Nanobody design against an imelysin-like domain-containing protein

The target is an imelysin-like domain-containing protein from Alphaproteobacteria.

Target sequence: MILAALVGLLLVSNASFDPQLTAPMGLAAIQPGTQMSRHQKTAVLRPLIRSANDCVARAVAANPRFHKHEDAGEVNELIVVAMDACIDAMRAMISAHDRLFGEGSGEAFFMGPYLDVLPATVNKLVNDTTE

Starting nanobody, numbered sequentially along the chain: QVQLVESGGGVVQAGGSLRLSCAASGSTFSLNIMAWYRQAPGNVRRLVAAILDPLGNTNYEDSVRGRFTISRDNAENTVSLQMNSLKPEDTAIYYCNVKLLLLRPSEERDSWGQGTQVTVSS

Predicted structure:
Amino acid sequence: MILAALVGLLLVSNASFDPQLTAPMGLAAIQPGTQMSRHQKTAVLRPLIRSANDCVARAVAANPRFHKHEDAGEVNELIVVAMDACIDAMRAMISAHDRLFGEGSGEAFFMGPYLDVLPATVNKLVNDTTE
Amino acid sequence: QVQLVESGGGVVQAGGSLRLSCAASGSTFSLNIMAWYRQAPGNVRRLVAAILDPLGNTNYEDSVRGRFTISRDNAENTVSLQMNSLKPEDTAIYYCNVKLLLLRPSEERDSWGQGTQVTVSS
Repeated sequence: MILAALVGLLLVSNASFDPQLTAPMGLAAIQPGTQMSRHQKTAVLRPLIRSANDCVARAVAANPRFHKHEDAGEVNELIVVAMDACIDAMRAMISAHDRLFGEGSGEAFFMGPYLDVLPATVNKLVNDTTE
Repeated sequence: QVQLVESGGGVVQAGGSLRLSCAASGSTFSLNIMAWYRQAPGNVRRLVAAILDPLGNTNYEDSVRGRFTISRDNAENTVSLQMNSLKPEDTAIYYCNVKLLLLRPSEERDSWGQGTQVTVSS
């Protein structure tokens, strides 16, 4: 499984944080007295987003009703019951977002851009296991 | 603390329809599951339908799938259950439930309504 492609897809889906506006990562990360760039903040957040996505995908795949290559409707139903199992990963992502972008920003990010793409991301993760 | 008030129950003949409504107040919810449960006489309370806010994903008990539709009005913070093709077996007290998945310090995970009776006569 190629996790880099799925992480890249999620980052593109978070276009409100525009990963195409890049600064040299090393330079922006070491500017004392200057705020981190949006690109640098997104890069710090990326592993937490992946951890939350992986948690939901694992919970869906572990559900007895799950069958590989199910249509999107069945996976979307299983997400409803999977979310409770992944609250810790989601809180970690929200808290990090708050620290990087300001208080309250993590919930707004989570409830909007993150959730908008979560069903598609999970569908791909649970179905793209071998090639 | 979340307060839940159900309405819309009543008596209906088999094959008929009812629409239940549940108004939530007392808190604003970011990530939550709103659900309808039912309890027939002598039985345990069991899930009928759930909707994950704000994604809109739904989950249904197999016996109601295709007949019942859960929906949410985020502006009014209400959840509804449209019940079509009702059968005598659907007779129960129906309860609204909210499960908060991202709890704040003073919040409780589960809140329940008082219940509304649905009776389906043959």

All structures and rankings here are computed predictions of the interface, untested by experiment.

1. N57L+L101Y scores above the starting design and becomes the running best. In CDR2, L57 gives up the asparagine's hydrogen bond to the backbone of target N76 but still rests against that residue. In CDR3, Y101 keeps the leucine's contact with target I87 and also reaches target D84, packing against it and forming a hydrogen bond. A ring with a polar tip plausibly suits this boundary between hydrophobic and acidic surface, though either replacement could account for the gain.

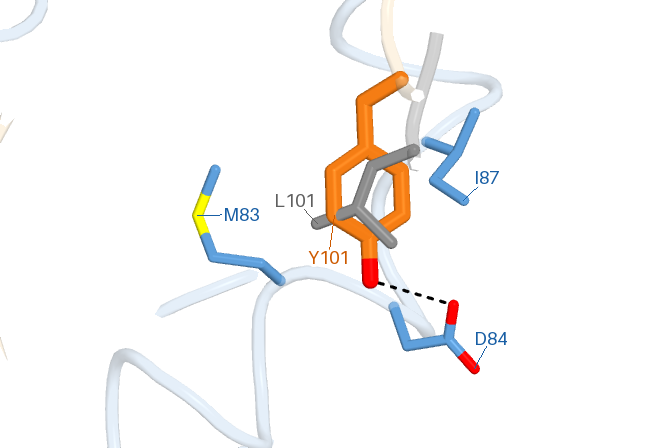
L101Y beside target M83, D84 and I87, with the old side chain in gray, the new one in orange and target residues in blue. Only one of the repeated predictions is pictured each time, with dashes for its possible hydrogen bonds; only those that persist from model to model count as bonds in the text.

2. S30D+L31V+Y101F+L102F ranks far lower than the running best and is dropped. The nanobody cannot be placed reliably, so we can reason only from the old contacts. S30 hydrogen-bonds to target E107, which might repel an aspartate, and F101 lacks the hydroxyl available to target D84. The other replacements reshape leucines that both lie against target F110.

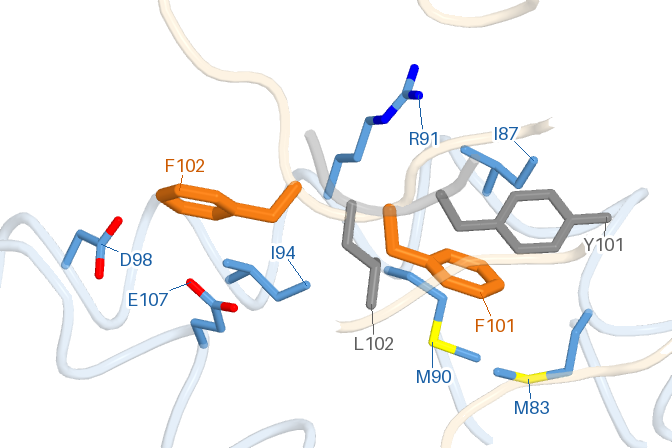
Y101F+L102F among target residues including M83, I87, R91 and I94.

3. I33T+L102P+P105G+S106G scores far above the running best, and all four replacements carry forward. T33 loses the isoleucine's contact with target V80, while CDR3 rearranges its hold. Position 102 leaves target I94 and F110, and the backbones of P102 and G106 now hydrogen-bond to target R91, which G105 just brushes. Binder L103 settles onto target F110 and M111, and binder K99 gains a salt bridge to target D84. Moving the proline and adding glycines probably lets the loop adopt a better-fitting shape, but no single replacement can claim the credit.

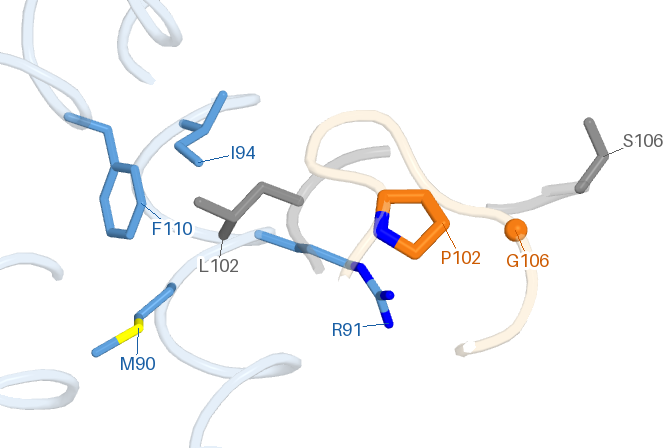
L102P+S106G with target M90, R91, I94 and F110.

4. D53N+N59L ranks higher and takes over as the running best. L59 keeps the asparagine's contacts with target E77 and V80 and extends to V81, while binder L57 picks up target P119. The added hydrophobic contact may outweigh the loss of a backbone hydrogen bond from binder Y60 to target E77 and a salt bridge from binder R104 to target E107. Position 53 has no persistent contact before or after, so its part is unclear.

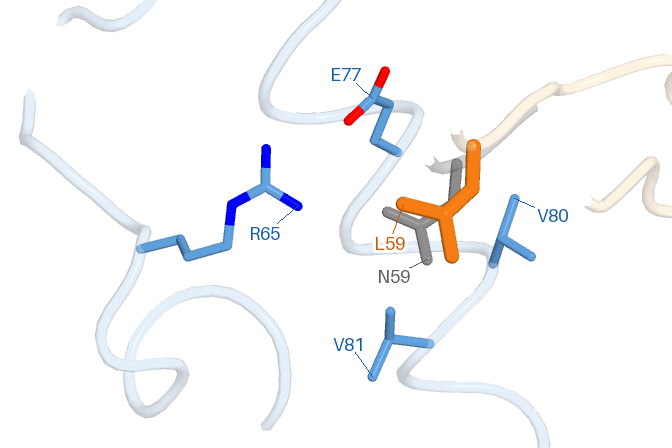
N59L beside target R65, E77, V80 and V81.

5. With L52Y+Y101R, the candidate scores far below the running best. Y52 lies on target V80 and M83 as the leucine does. R101 trades the tyrosine's hydrogen bond to target D84 for a salt bridge and loses target M83. The nanobody also shifts, separating its L57, L59 and D62 from target P119, V80 and R65, respectively. The bulkier or longer side chains may force that shift, which the new charge pair apparently cannot repay.

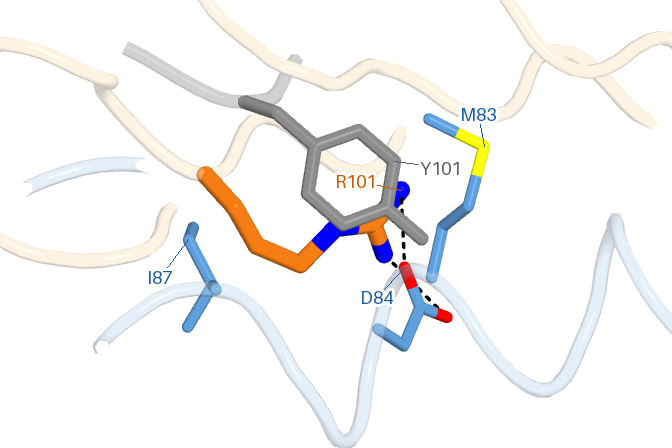
Y101R beside target M83, D84 and I87.

6. L31R+P54V+L59V+Y101K ranks far lower, with no dependable model of the complex. In the running best, L31 meets target F110, P54 sits on target M111 and L115, and Y101 covers target M83, D84 and I87. Bringing charges onto these mostly hydrophobic surfaces is probably costly, as may be removing the proline's constraint or shortening L59 over target V80 and V81.

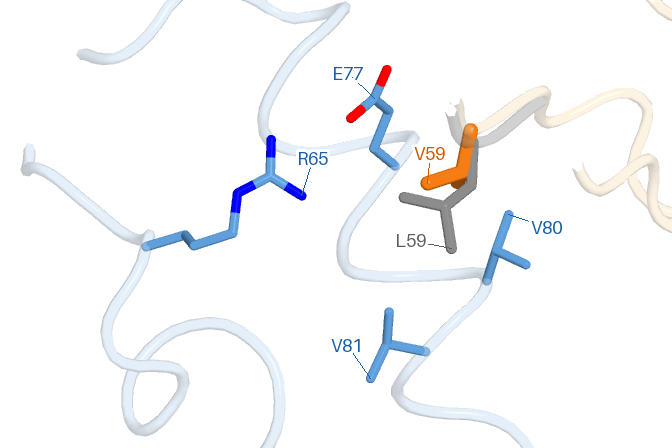
L59V laid onto the running best's pose, with target R65, E77, V80 and V81.

7. L59N+Y101I scores below the running best. N59 hydrogen-bonds to the backbone of target E77 but lets go of V81, and I101 retains only target I87, losing M83 and D84. The polar contacts of binder Y60 and R104 return, while binder L57 loses target P119 and binder E108 loses its salt bridge to target R91. This largely reverses the exchange in candidate 4, again suggesting that hydrophobic coverage is worth more here.

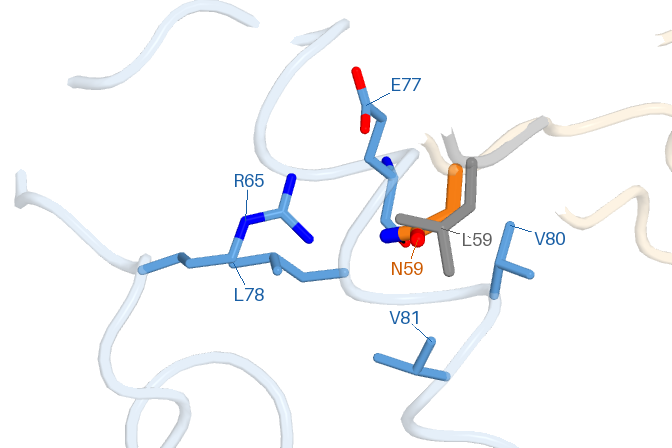
L59N with target R65, E77, L78, V80 and V81.

8. L57E+P102E also ranks lower. E57 gains a hydrogen bond to target N76 but gives up the leucine's contacts with target I79 and P119, nonpolar partners ill suited to a carboxylate. E102 preserves the backbone hydrogen bond to target R91. Lost packing at 57 is the more visible explanation, although the proline may also help hold CDR3 in shape.

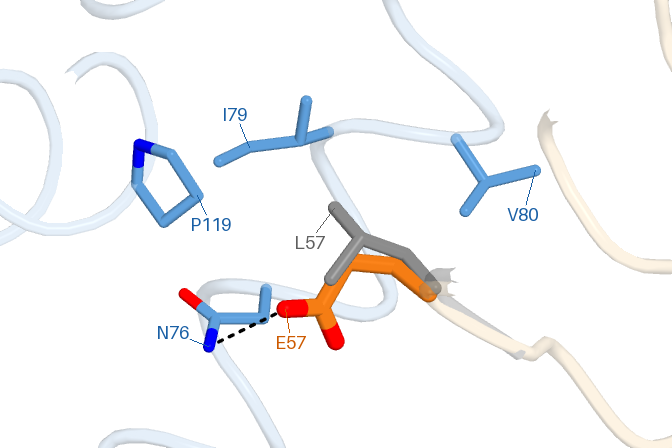
L57E beside target N76, I79, V80 and P119.

9. L52Y+L103F scores far below the running best, and its position on the target is uncertain. L52 normally sits on target V80 and M83, and L103 fits among target I94, E107, F110 and M111. Aromatic rings may be too large for these sites. L52Y is shared with candidate 5, which casts suspicion on it without isolating it.

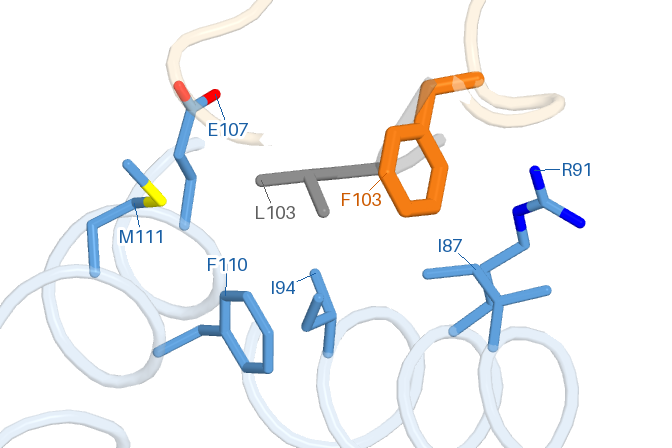
L103F superposed on the running best's pose, near target I94, E107, F110 and M111.

10. The candidate carrying S30P+L57M+L59I+G105P ranks far lower and has no reliable placement. S30 and G105 only graze target M111 and R91, respectively, so direct contacts explain little there. Prolines could instead distort the loops, particularly between the CDR3 backbone groups that hold target R91. M57 and I59 stay hydrophobic but change the shape that CDR2 presents.

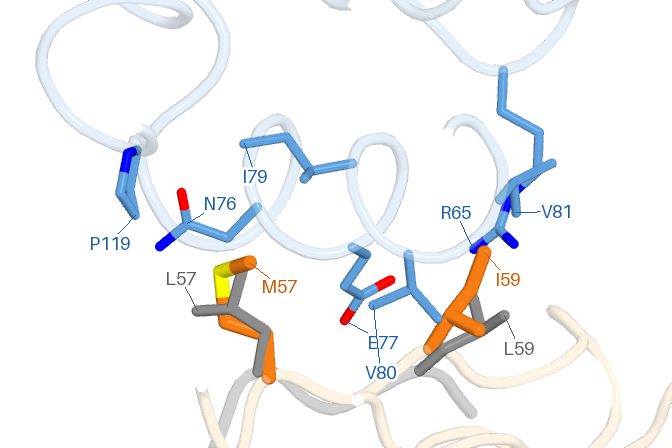
L59I+L57M with target residues including N76, I79, V80, V81 and P119.

11. L55V+L57T+T58K+L59N scores far below the running best. V55 keeps target L115 and P119, and K58, like the threonine, only skims target E77 and V80. T57, however, loses target I79 and P119, and N59 loses target V81 while gaining a hydrogen bond to target R65. The likely cost is again the exchange of CDR2 leucines for polar side chains that cover less hydrophobic surface.

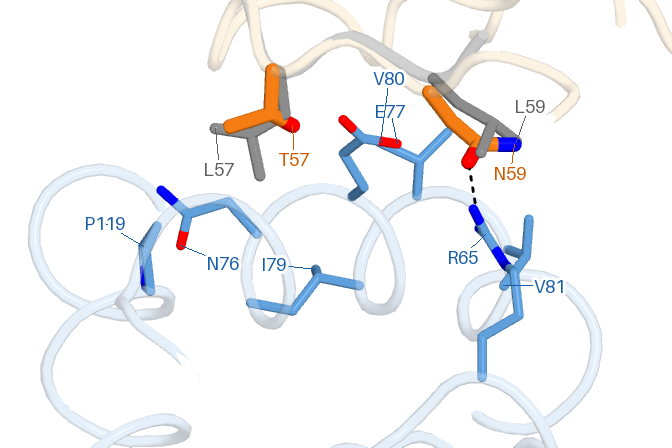
L59N+L57T with target residues including R65, N76, I79, V81 and P119.

12. A50Y+P54K+K99R+Y101M ranks far lower, leaving no trustworthy new contacts to inspect. Tyrosine adds considerable bulk where A50 just reaches target V80, and lysine puts a charge where P54 meets target M111 and L115. Both K99 and Y101 engage target D84 in the running best. Arginine could in principle keep the salt bridge, but methionine cannot supply the tyrosine's hydrogen bond.

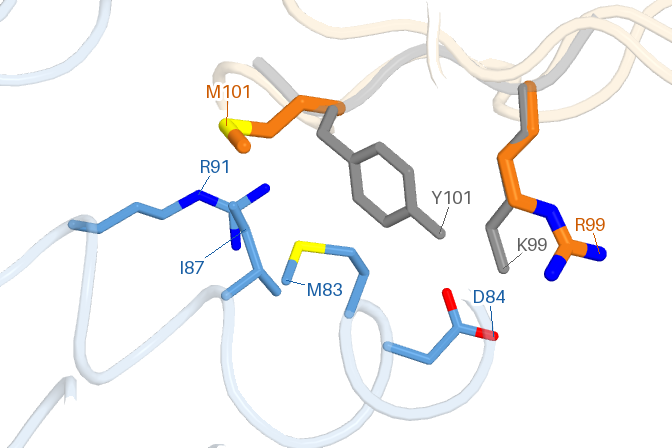
Y101M+K99R laid onto the running best's pose, with target M83, D84, I87 and R91.

13. S30F+A50W+Y101R+G105W scores far below the running best, and no convincing complex emerges. Small residues that lightly touch target M111, V80 and R91 all become large aromatics, and the tyrosine over target M83, D84 and I87 is removed. Crowding is a reasonable guess, since a light contact need not mean there is room to fill.

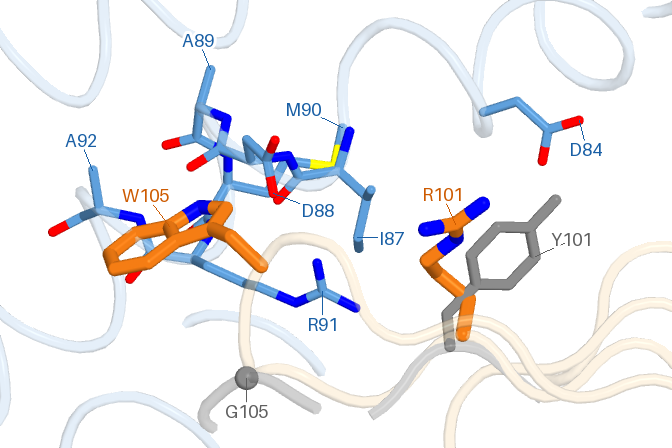
Y101R+G105W superposed on the running best's pose, near target D84, I87, D88 and R91.

14. With L31R+L103F, the design ranks far lower and cannot be positioned with confidence. Both leucines contact target F110 in the running best, so added charge and bulk may disturb the same patch from CDR1 and CDR3. Each replacement has appeared in an earlier candidate that ranked far lower, but neither is tested alone.

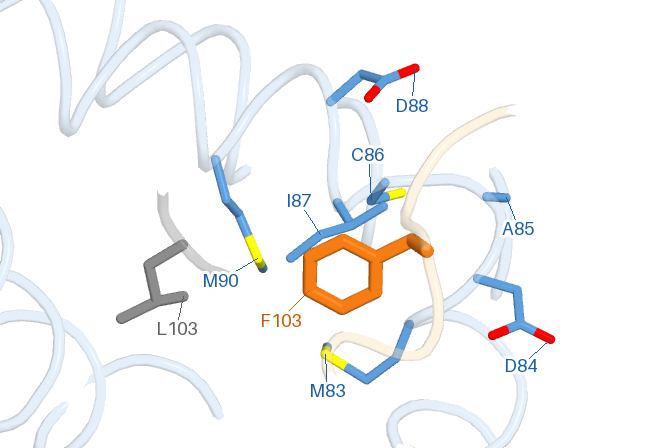
L103F laid onto the running best's pose, with target residues including M83, D84, I87 and M90.

15. L55N+Y101I scores below the running best. N55 stays on target L115 and hydrogen-bonds to its backbone but loses target P119. As in candidate 7, I101 holds only target I87 and binder E108 loses its salt bridge to target R91. Here E108 also comes close to the like-charged target D84. Reduced packing and poorer charge pairing probably outweigh both the new hydrogen bond and an added contact between binder L57 and target V80.

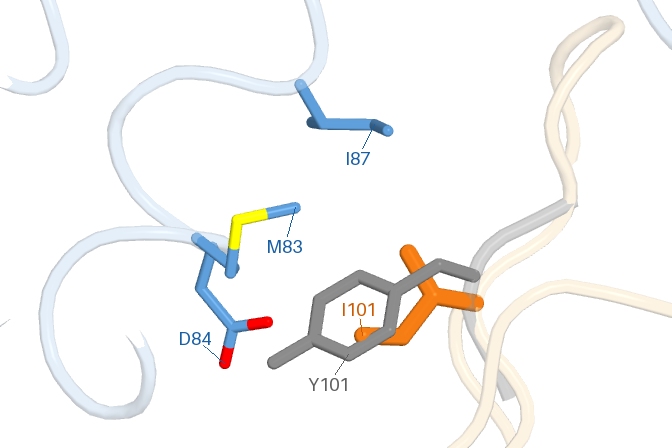
Y101I beside target M83, D84 and I87.

The best design overall is candidate 4, which carries I33T+D53N+N57L+N59L+L101Y+L102P+P105G+S106G. It ranks far higher than the start, and its interface is predicted with confidence.

Final sequence: QVQLVESGGGVVQAGGSLRLSCAASGSTFSLNTMAWYRQAPGNVRRLVAAILNPLGLTLYEDSVRGRFTISRDNAENTVSLQMNSLKPEDTAIYYCNVKLYPLRGGEERDSWGQGTQVTVSS

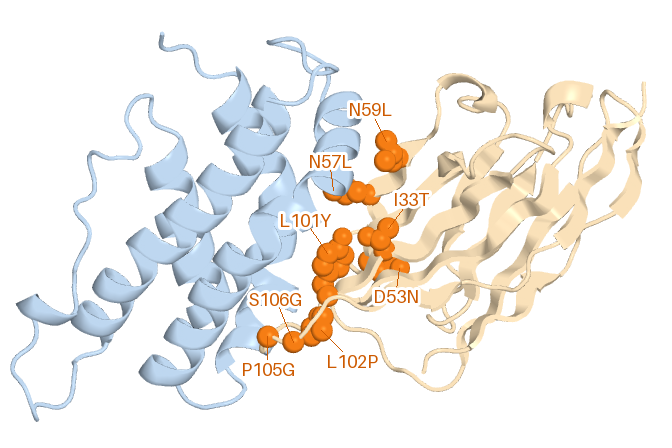
The final complex, with the target in pale blue, the nanobody in pale orange and side chains that differ from the start as orange spheres.

Against this largely helical site, the predictions favor medium-sized hydrophobic side chains across CDR2: L52 on target V80 and M83, P54 on target M111 and L115, L55 on target L115 and P119, L57 on target I79 and P119, and L59 on target V80 and V81. Binder L31 and L103 extend that coverage around target F110.

In CDR3, they favor a tyrosine at 101, able to cover target M83 and I87 while hydrogen-bonding to target D84, with binder K99 supplying the opposite charge. The preferred loop has proline at 102 and glycines at 105 and 106, and it meets target R91 through backbone hydrogen bonds and the acidic binder E108. In the framework, binder D62 pairs with target R65, and binder R65 with target E77.

The predictions disfavor polar replacements for the leucines at binder 55, 57 and 59, even when these add hydrogen bonds. They also argue against positive charge at 31 or 54, aromatic bulk at 50, 52 or 103, and giving up Y101 or G105. Because every candidate combines replacements, these preferences are inferred from recurring patterns rather than established one position at a time.